The target was the acyl-CoA thioester hydrolase YbgC from Alphaproteobacteria: MTHRLPIRVYYEDTDMAGIVYYANYLKFIERGRTEFVRELGVDQRQLKEDEGIVFAVRHVDADYLGSAKFDDMLSVETTIETITGVRLVFRQDVRRDGDLLFTALVTIVAINEAGAPARLPANIRRKLH

The starting binder was this nanobody: EVQLVESGGGVVQPGGSLRLSCAASGFTLSSYVMYWYRQAAGIERELIASINRWGWTSYADSVKGRFTISRDNSENTMYLQMNSLRAEDTGLYYCVKVDTRIGGSHIVEKVWGQGTLVTVSS

Folding the sequences together gives this model.
């Protein structure tokens, strides 16, 4: 299952060279993950309120493969690579017109109020199977 | 010195198959995102397949289901299996390594092989 989020590049996303500043790809893919988990039935605000559980990024491994510029329409593509009891690993690509601009492997952990690993919500765990 | 040498091109009838190879030297192929591009005469180069460091592949719609990118890490070689070839697949096929430099901005440079010619004709 691949989730797709369209994102338009605005001038605020760009650097002095007129292209998307490299760090902003991390913001784009964060939006992709948020919308993907929403579609899986996870309400992150409610999860925090009810169970004290939040998601944290543990690791991002990424390649920068092309440049985007003002007014480009990008597609943030998100796929689940693996799920454990406490970890989610996402595959995330950012494309423009099929061209791959950015690719990443992103490791997310569920953590509790004490900052320790917590179990992922059951509706996410069920999606693995 | 980074080098990419494509081979395996040739003349084939429509519906036929070819397997292209890209022998890499001067770097570890599996540590980079690698591409296959093709170029028909008088047309801009087209990205047709990619494979990333984790083995994830993607394809242009025009070749999806017919072409398969793969690699053999022990031979430091990337492949393109082309099945159900059509006349519009005729062109020069390149393997490509992506080099990226990051500072206050990022610059993406592509390292190209010399290409191998594929001709699909009756």

The site spanned the target's strands, from Asp61, Asp63 and Tyr64 across Leu105 to Glu81, Arg91 and Arg95, and included nearby loops and the helical Tyr22 and Tyr25. The nanobody's CDR2 lay against the strands, while CDR3 reached around Tyr64. Numbering is sequential along each chain. Every effect on binding described here came from a computed assessment of a modelled structure, not from an experiment.

The first mutant combined tyrosine 35 to leucine in CDR1 with serine 58 to glutamate in CDR2, and the modelled interface improved. Ser58 had hydrogen-bonded to the target's Arg95; Glu58 formed a salt bridge with it, despite the like charge of nearby Asp93. Leu35 lost the tyrosine's light contact with the target's Leu65 and Leu100. The charge pair was a plausible cause, though this mutant could not separate the swaps. Both were carried forward.

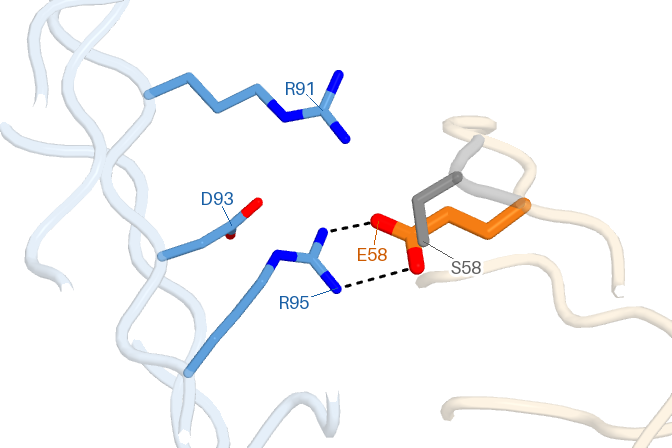
Serine 58 to glutamate, with the old side chain gray, the new one orange, and target Arg91, Asp93 and Arg95 blue. Dashes in these pictures mark polar contacts in a single prediction; only those that persist from model to model count as bonds in the text.

Next came histidine 106 to phenylalanine in CDR3, and the predicted effect was positive. His106 had rested against the target's Tyr22 and Tyr64 and hydrogen-bonded to the Gly66 backbone. Phenylalanine gave up that bond but nestled among Ile19, Tyr22, Tyr25, Tyr64, Gly66 and Ser67. This tyrosine-rich pocket apparently preferred a nonpolar ring, and the swap was kept.

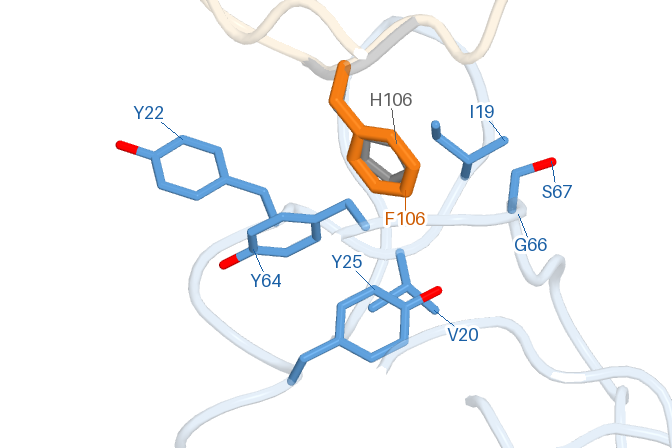
Histidine 106 to phenylalanine among target Ile19, Tyr22, Tyr25 and Tyr64.

Arginine 53 to lysine with tryptophan 54 to histidine, both in CDR2, was predicted to destabilize the complex greatly. Arg53 had formed salt bridges with the target's Asp61 and Asp63, while Trp54 covered Asp61, Ala104 and Leu105. The mutant could not be placed reliably, so its contacts were unknown. Keeping a positive charge and an aromatic ring was evidently not enough.

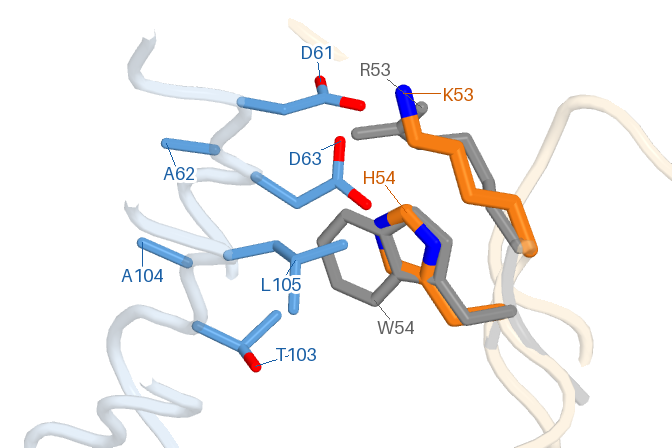
Arginine 53 to lysine and tryptophan 54 to histidine, overlaid on the earlier pose near target Asp61, Asp63 and Leu105.

With tryptophan 54 to histidine and tryptophan 56 to glutamate, the modelled interface deteriorated sharply. Trp56, also in CDR2, had lain against the target's Glu81, Arg91 and Leu105. No dependable arrangement emerged, perhaps because the swaps removed much nonpolar surface and brought an acid toward Glu81.

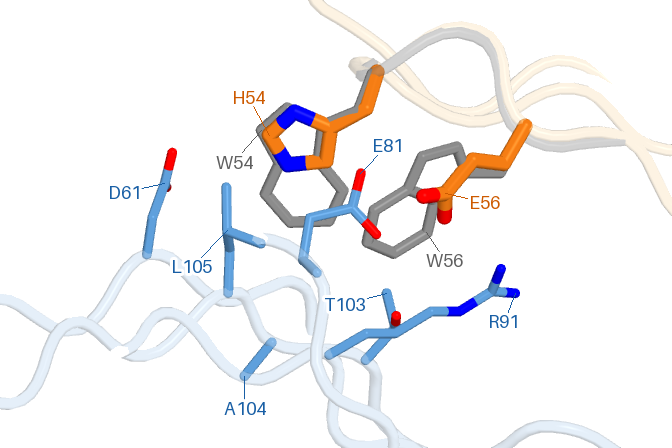
Tryptophan 54 to histidine and tryptophan 56 to glutamate, overlaid on the earlier pose near target Asp61, Glu81 and Arg91.

Tryptophan 56 to arginine, alone, had a strongly negative predicted effect. The binder's position became uncertain. Arginine might have paired with the target's Glu81, but it would also have replaced a broad ring with a positive charge beside Arg91.

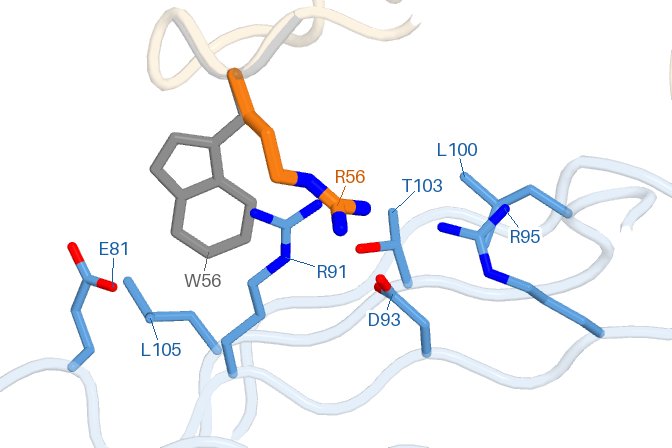
Tryptophan 56 to arginine, overlaid on the earlier pose near target Glu81, Arg91 and Leu105.

In CDR3, threonine 100 to isoleucine was predicted to destabilize the complex severely. Thr100 had leaned on the target's Tyr64 and hydrogen-bonded to its backbone. Isoleucine is similarly branched but larger and has no hydroxyl, so crowding or a lost bond may explain why no convincing fit appeared.

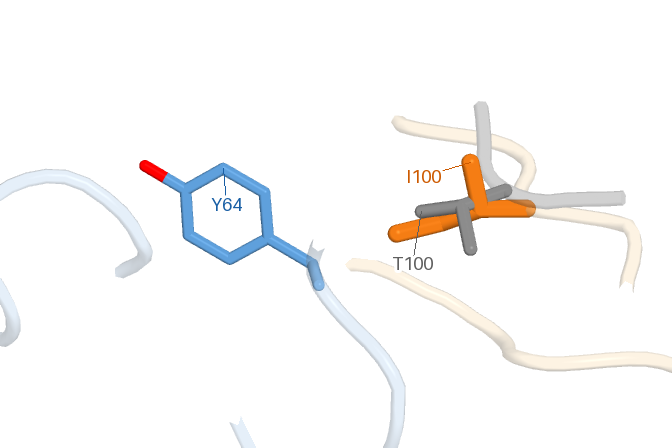
Threonine 100 to isoleucine beside target Tyr64.

Valine 33 to alanine, in CDR1, made the modelled interface deteriorate badly. Val33 had sat against the target's Leu65, and the mutant found no well-defined position. Alanine was probably too short to maintain that hydrophobic contact.

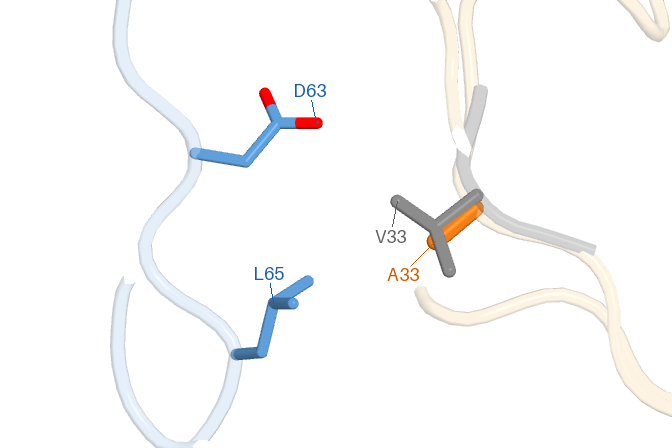
Valine 33 to alanine beside target Asp63 and Leu65.

For arginine 53 to asparagine, the predicted effect was heavily negative. No trustworthy structure resulted, but a short, neutral amide could not have reproduced arginine's salt bridges to the target's Asp61 and Asp63. That acidic patch seemed to call for both reach and charge.

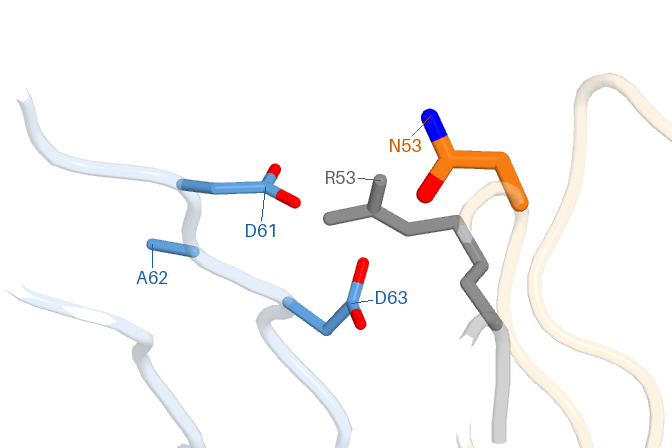
Arginine 53 to asparagine beside target Asp61, Ala62 and Asp63.

After valine 98 to proline in CDR3, the modelled interface deteriorated greatly. Val98 had only grazed the target's Leu65, so its contacts did not explain the loss of a reliable placement. Proline's constrained backbone may have distorted the base of the loop.

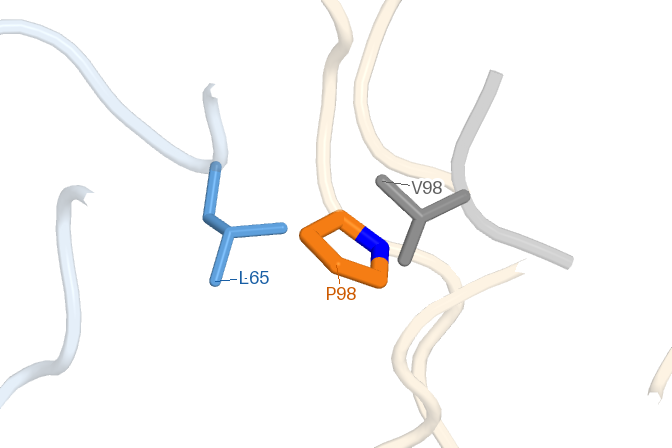
Valine 98 to proline beside target Leu65.

Pairing tryptophan 56 to leucine with phenylalanine 106 to isoleucine was predicted to be deeply destabilizing. The mutant, whose placement was unresolved, lacked both the ring against the target's Arg91 and the ring in its tyrosine pocket. Smaller aliphatic side chains presumably filled these spaces poorly, though either swap could have been responsible.

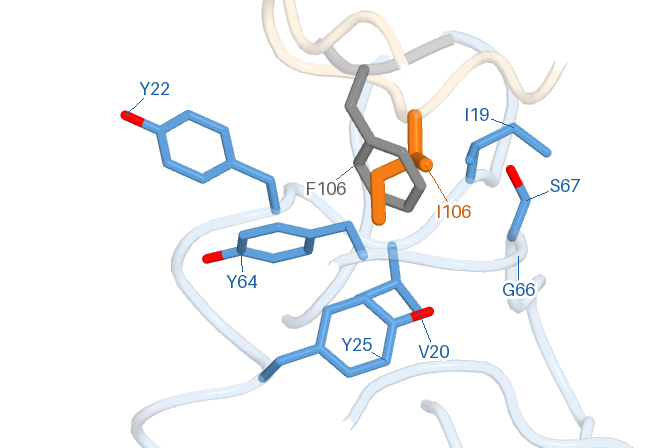
Phenylalanine 106 to isoleucine among target Ile19, Tyr22, Tyr25 and Tyr64.

Tryptophan 54 to asparagine with tryptophan 56 to arginine had a large negative predicted effect. Both tryptophans had touched the target's Leu105, and their polar replacements gave no credible complex. Arg56 had already been damaging alone, so this said little about Asn54.

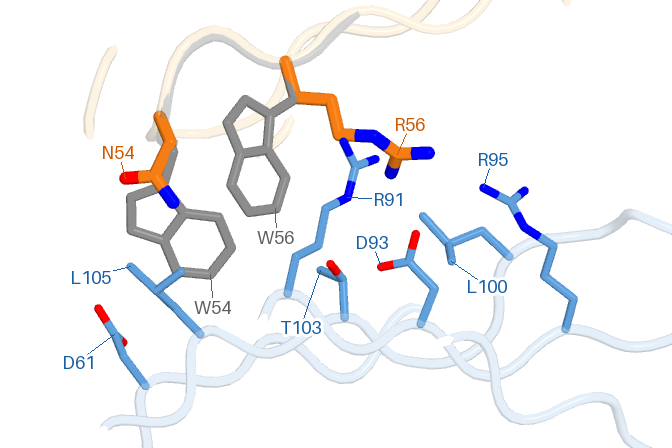
Tryptophan 54 to asparagine and tryptophan 56 to arginine, overlaid on the earlier pose near target Asp61, Arg91 and Leu105.

Tryptophan 56 to tyrosine with glycine 103 to phenylalanine, in CDR3, was predicted to stabilize the complex. Tyr56 let go of the target's Leu105 but stayed against Glu81 and Arg91 and added a hydrogen bond to Glu81. Nearby, the binder's Trp54 gained contact with the target's Thr103. The binder's Gly103 had brushed the target's Tyr22, whereas Phe103 made no consistent contact. A ring bearing a hydroxyl offered the readier explanation, but neither swap was tested alone. Both entered the best design so far.

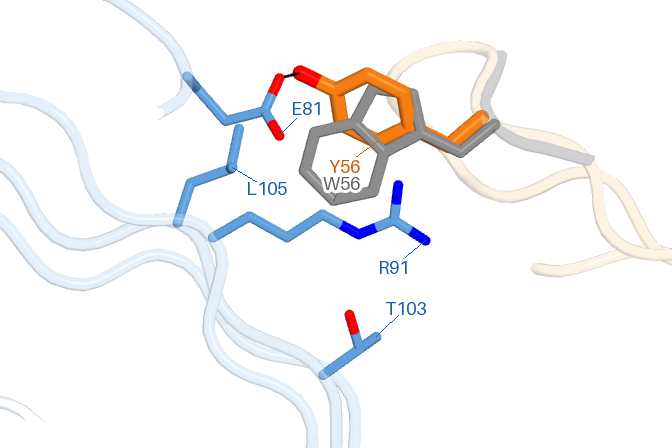
Tryptophan 56 to tyrosine beside target Glu81, Arg91, Thr103 and Leu105.

From there, tyrosine 56 to arginine made the modelled interface deteriorate steeply. Without the ring that had met the target's Glu81 and Arg91, the binder had no clear placement. Tryptophan and tyrosine had both served here, suggesting a preference for an uncharged aromatic face.

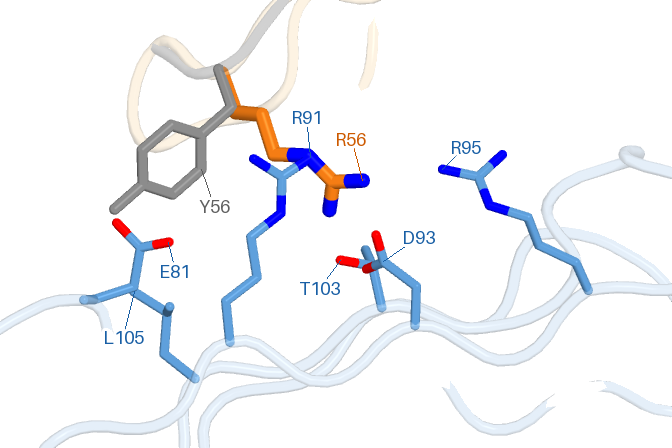
Tyrosine 56 to arginine, overlaid on the earlier pose near target Glu81, Arg91 and Arg95.

Leucine 35 to tyrosine restored the starting residue, and the predicted effect was positive. Leu35 had no lasting contact, and Tyr35 merely skimmed the target's Leu65, too little to explain the gain. The result did suggest that Glu58 had driven the first mutant's improvement. Tyr35 was retained.

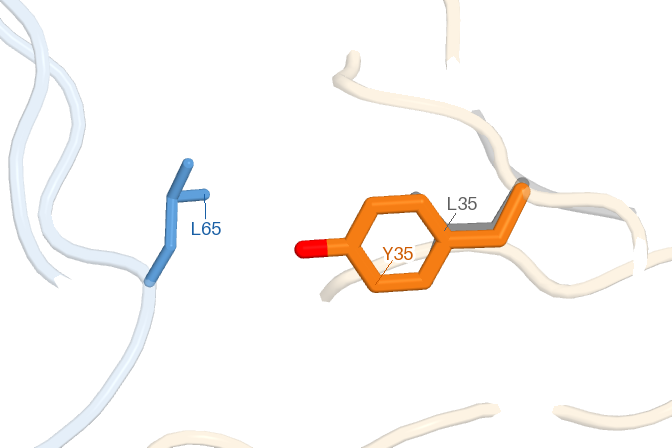
Leucine 35 to tyrosine beside target Leu65.

Arginine 53 to lysine with tryptophan 54 to histidine was then tried on this background, and the modelled interface deteriorated drastically. This time the contacts could be read. Lys53 kept the salt bridges to the target's Asp61 and Asp63. His54 kept tryptophan's hydrogen bond to Asp61 and its contact with Leu105, but no longer fitted closely against Asp61, Thr103 or Ala104. That pointed toward the smaller ring as the cause, without clearing lysine.

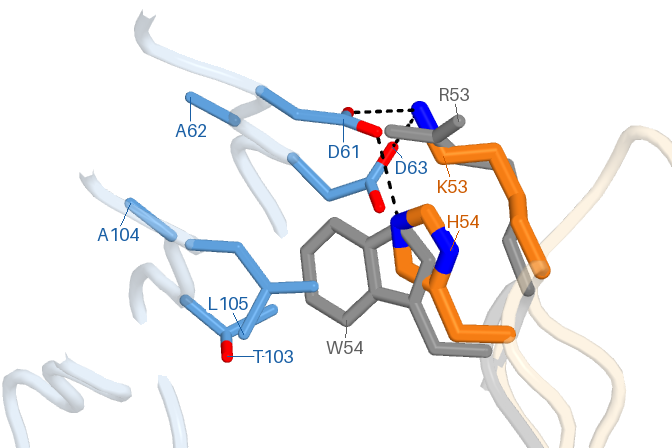
Arginine 53 to lysine and tryptophan 54 to histidine beside target Asp61, Asp63, Thr103, Ala104 and Leu105.

Tryptophan 54 to glutamate with tyrosine 56 to arginine was predicted to destabilize the complex strongly. The new contacts could not be established, but both rings were gone, and like charges may have met: Glu54 with the target's Asp61, and Arg56 with its Arg91.

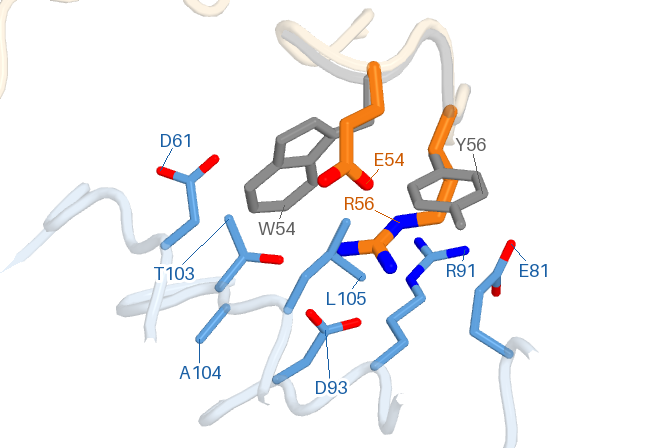
Tryptophan 54 to glutamate and tyrosine 56 to arginine, overlaid on the earlier pose near target Asp61, Glu81 and Arg91.

For tryptophan 54 to aspartate with tyrosine 56 to asparagine, the predicted effect was severely negative. The binder again lacked a settled position. Short polar side chains probably could not cover the target's strands as the rings had, and Asp54 risked repulsion from its Asp61.

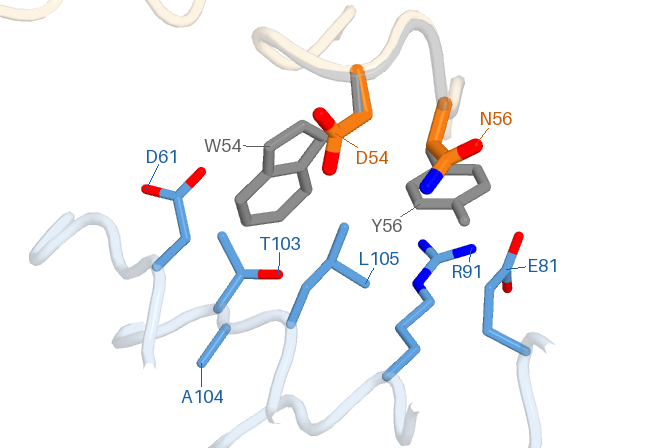
Tryptophan 54 to aspartate and tyrosine 56 to asparagine, overlaid on the earlier pose near target Asp61, Glu81 and Leu105.

The best design overall carried Tyr56, Glu58, Phe103 and Phe106, with Tyr35 back in place: EVQLVESGGGVVQPGGSLRLSCAASGFTLSSYVMYWYRQAAGIERELIASINRWGYTEYADSVKGRFTISRDNSENTMYLQMNSLRAEDTGLYYCVKVDTRIFGSFIVEKVWGQGTLVTVSS

It ranked far above the start, and its interface was predicted with moderate confidence.

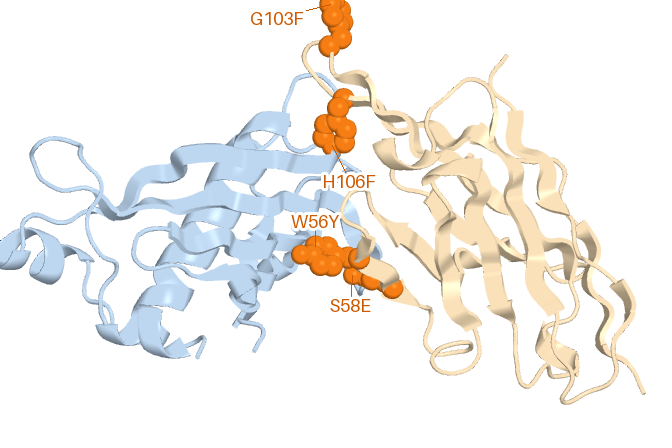
The whole final complex, with the target pale blue, the binder pale orange and side chains differing from the start as orange spheres.

So what did this target want? In CDR2, the predictions favored arginine at 53 against the target's Asp61 and Asp63, tryptophan at 54 across Thr103 to Leu105, and an aromatic at 56, with tyrosine able to hydrogen-bond to Glu81. Glutamate at 58 ended up paired with the target's Arg91 and Arg95.

Elsewhere, they favored phenylalanine at 106 in the target's tyrosine pocket, threonine at 100 against its Tyr64 backbone, and valine at 33 and tyrosine at 35 near its Leu65. The binder's Ile102, Ser105 and Val108 also made contacts but were never varied, and Phe103 had no demonstrated role. The predictions argued against trading the interface rings for smaller or charged side chains, neutralizing position 53, shortening 33, or putting isoleucine at 100 or proline at 98.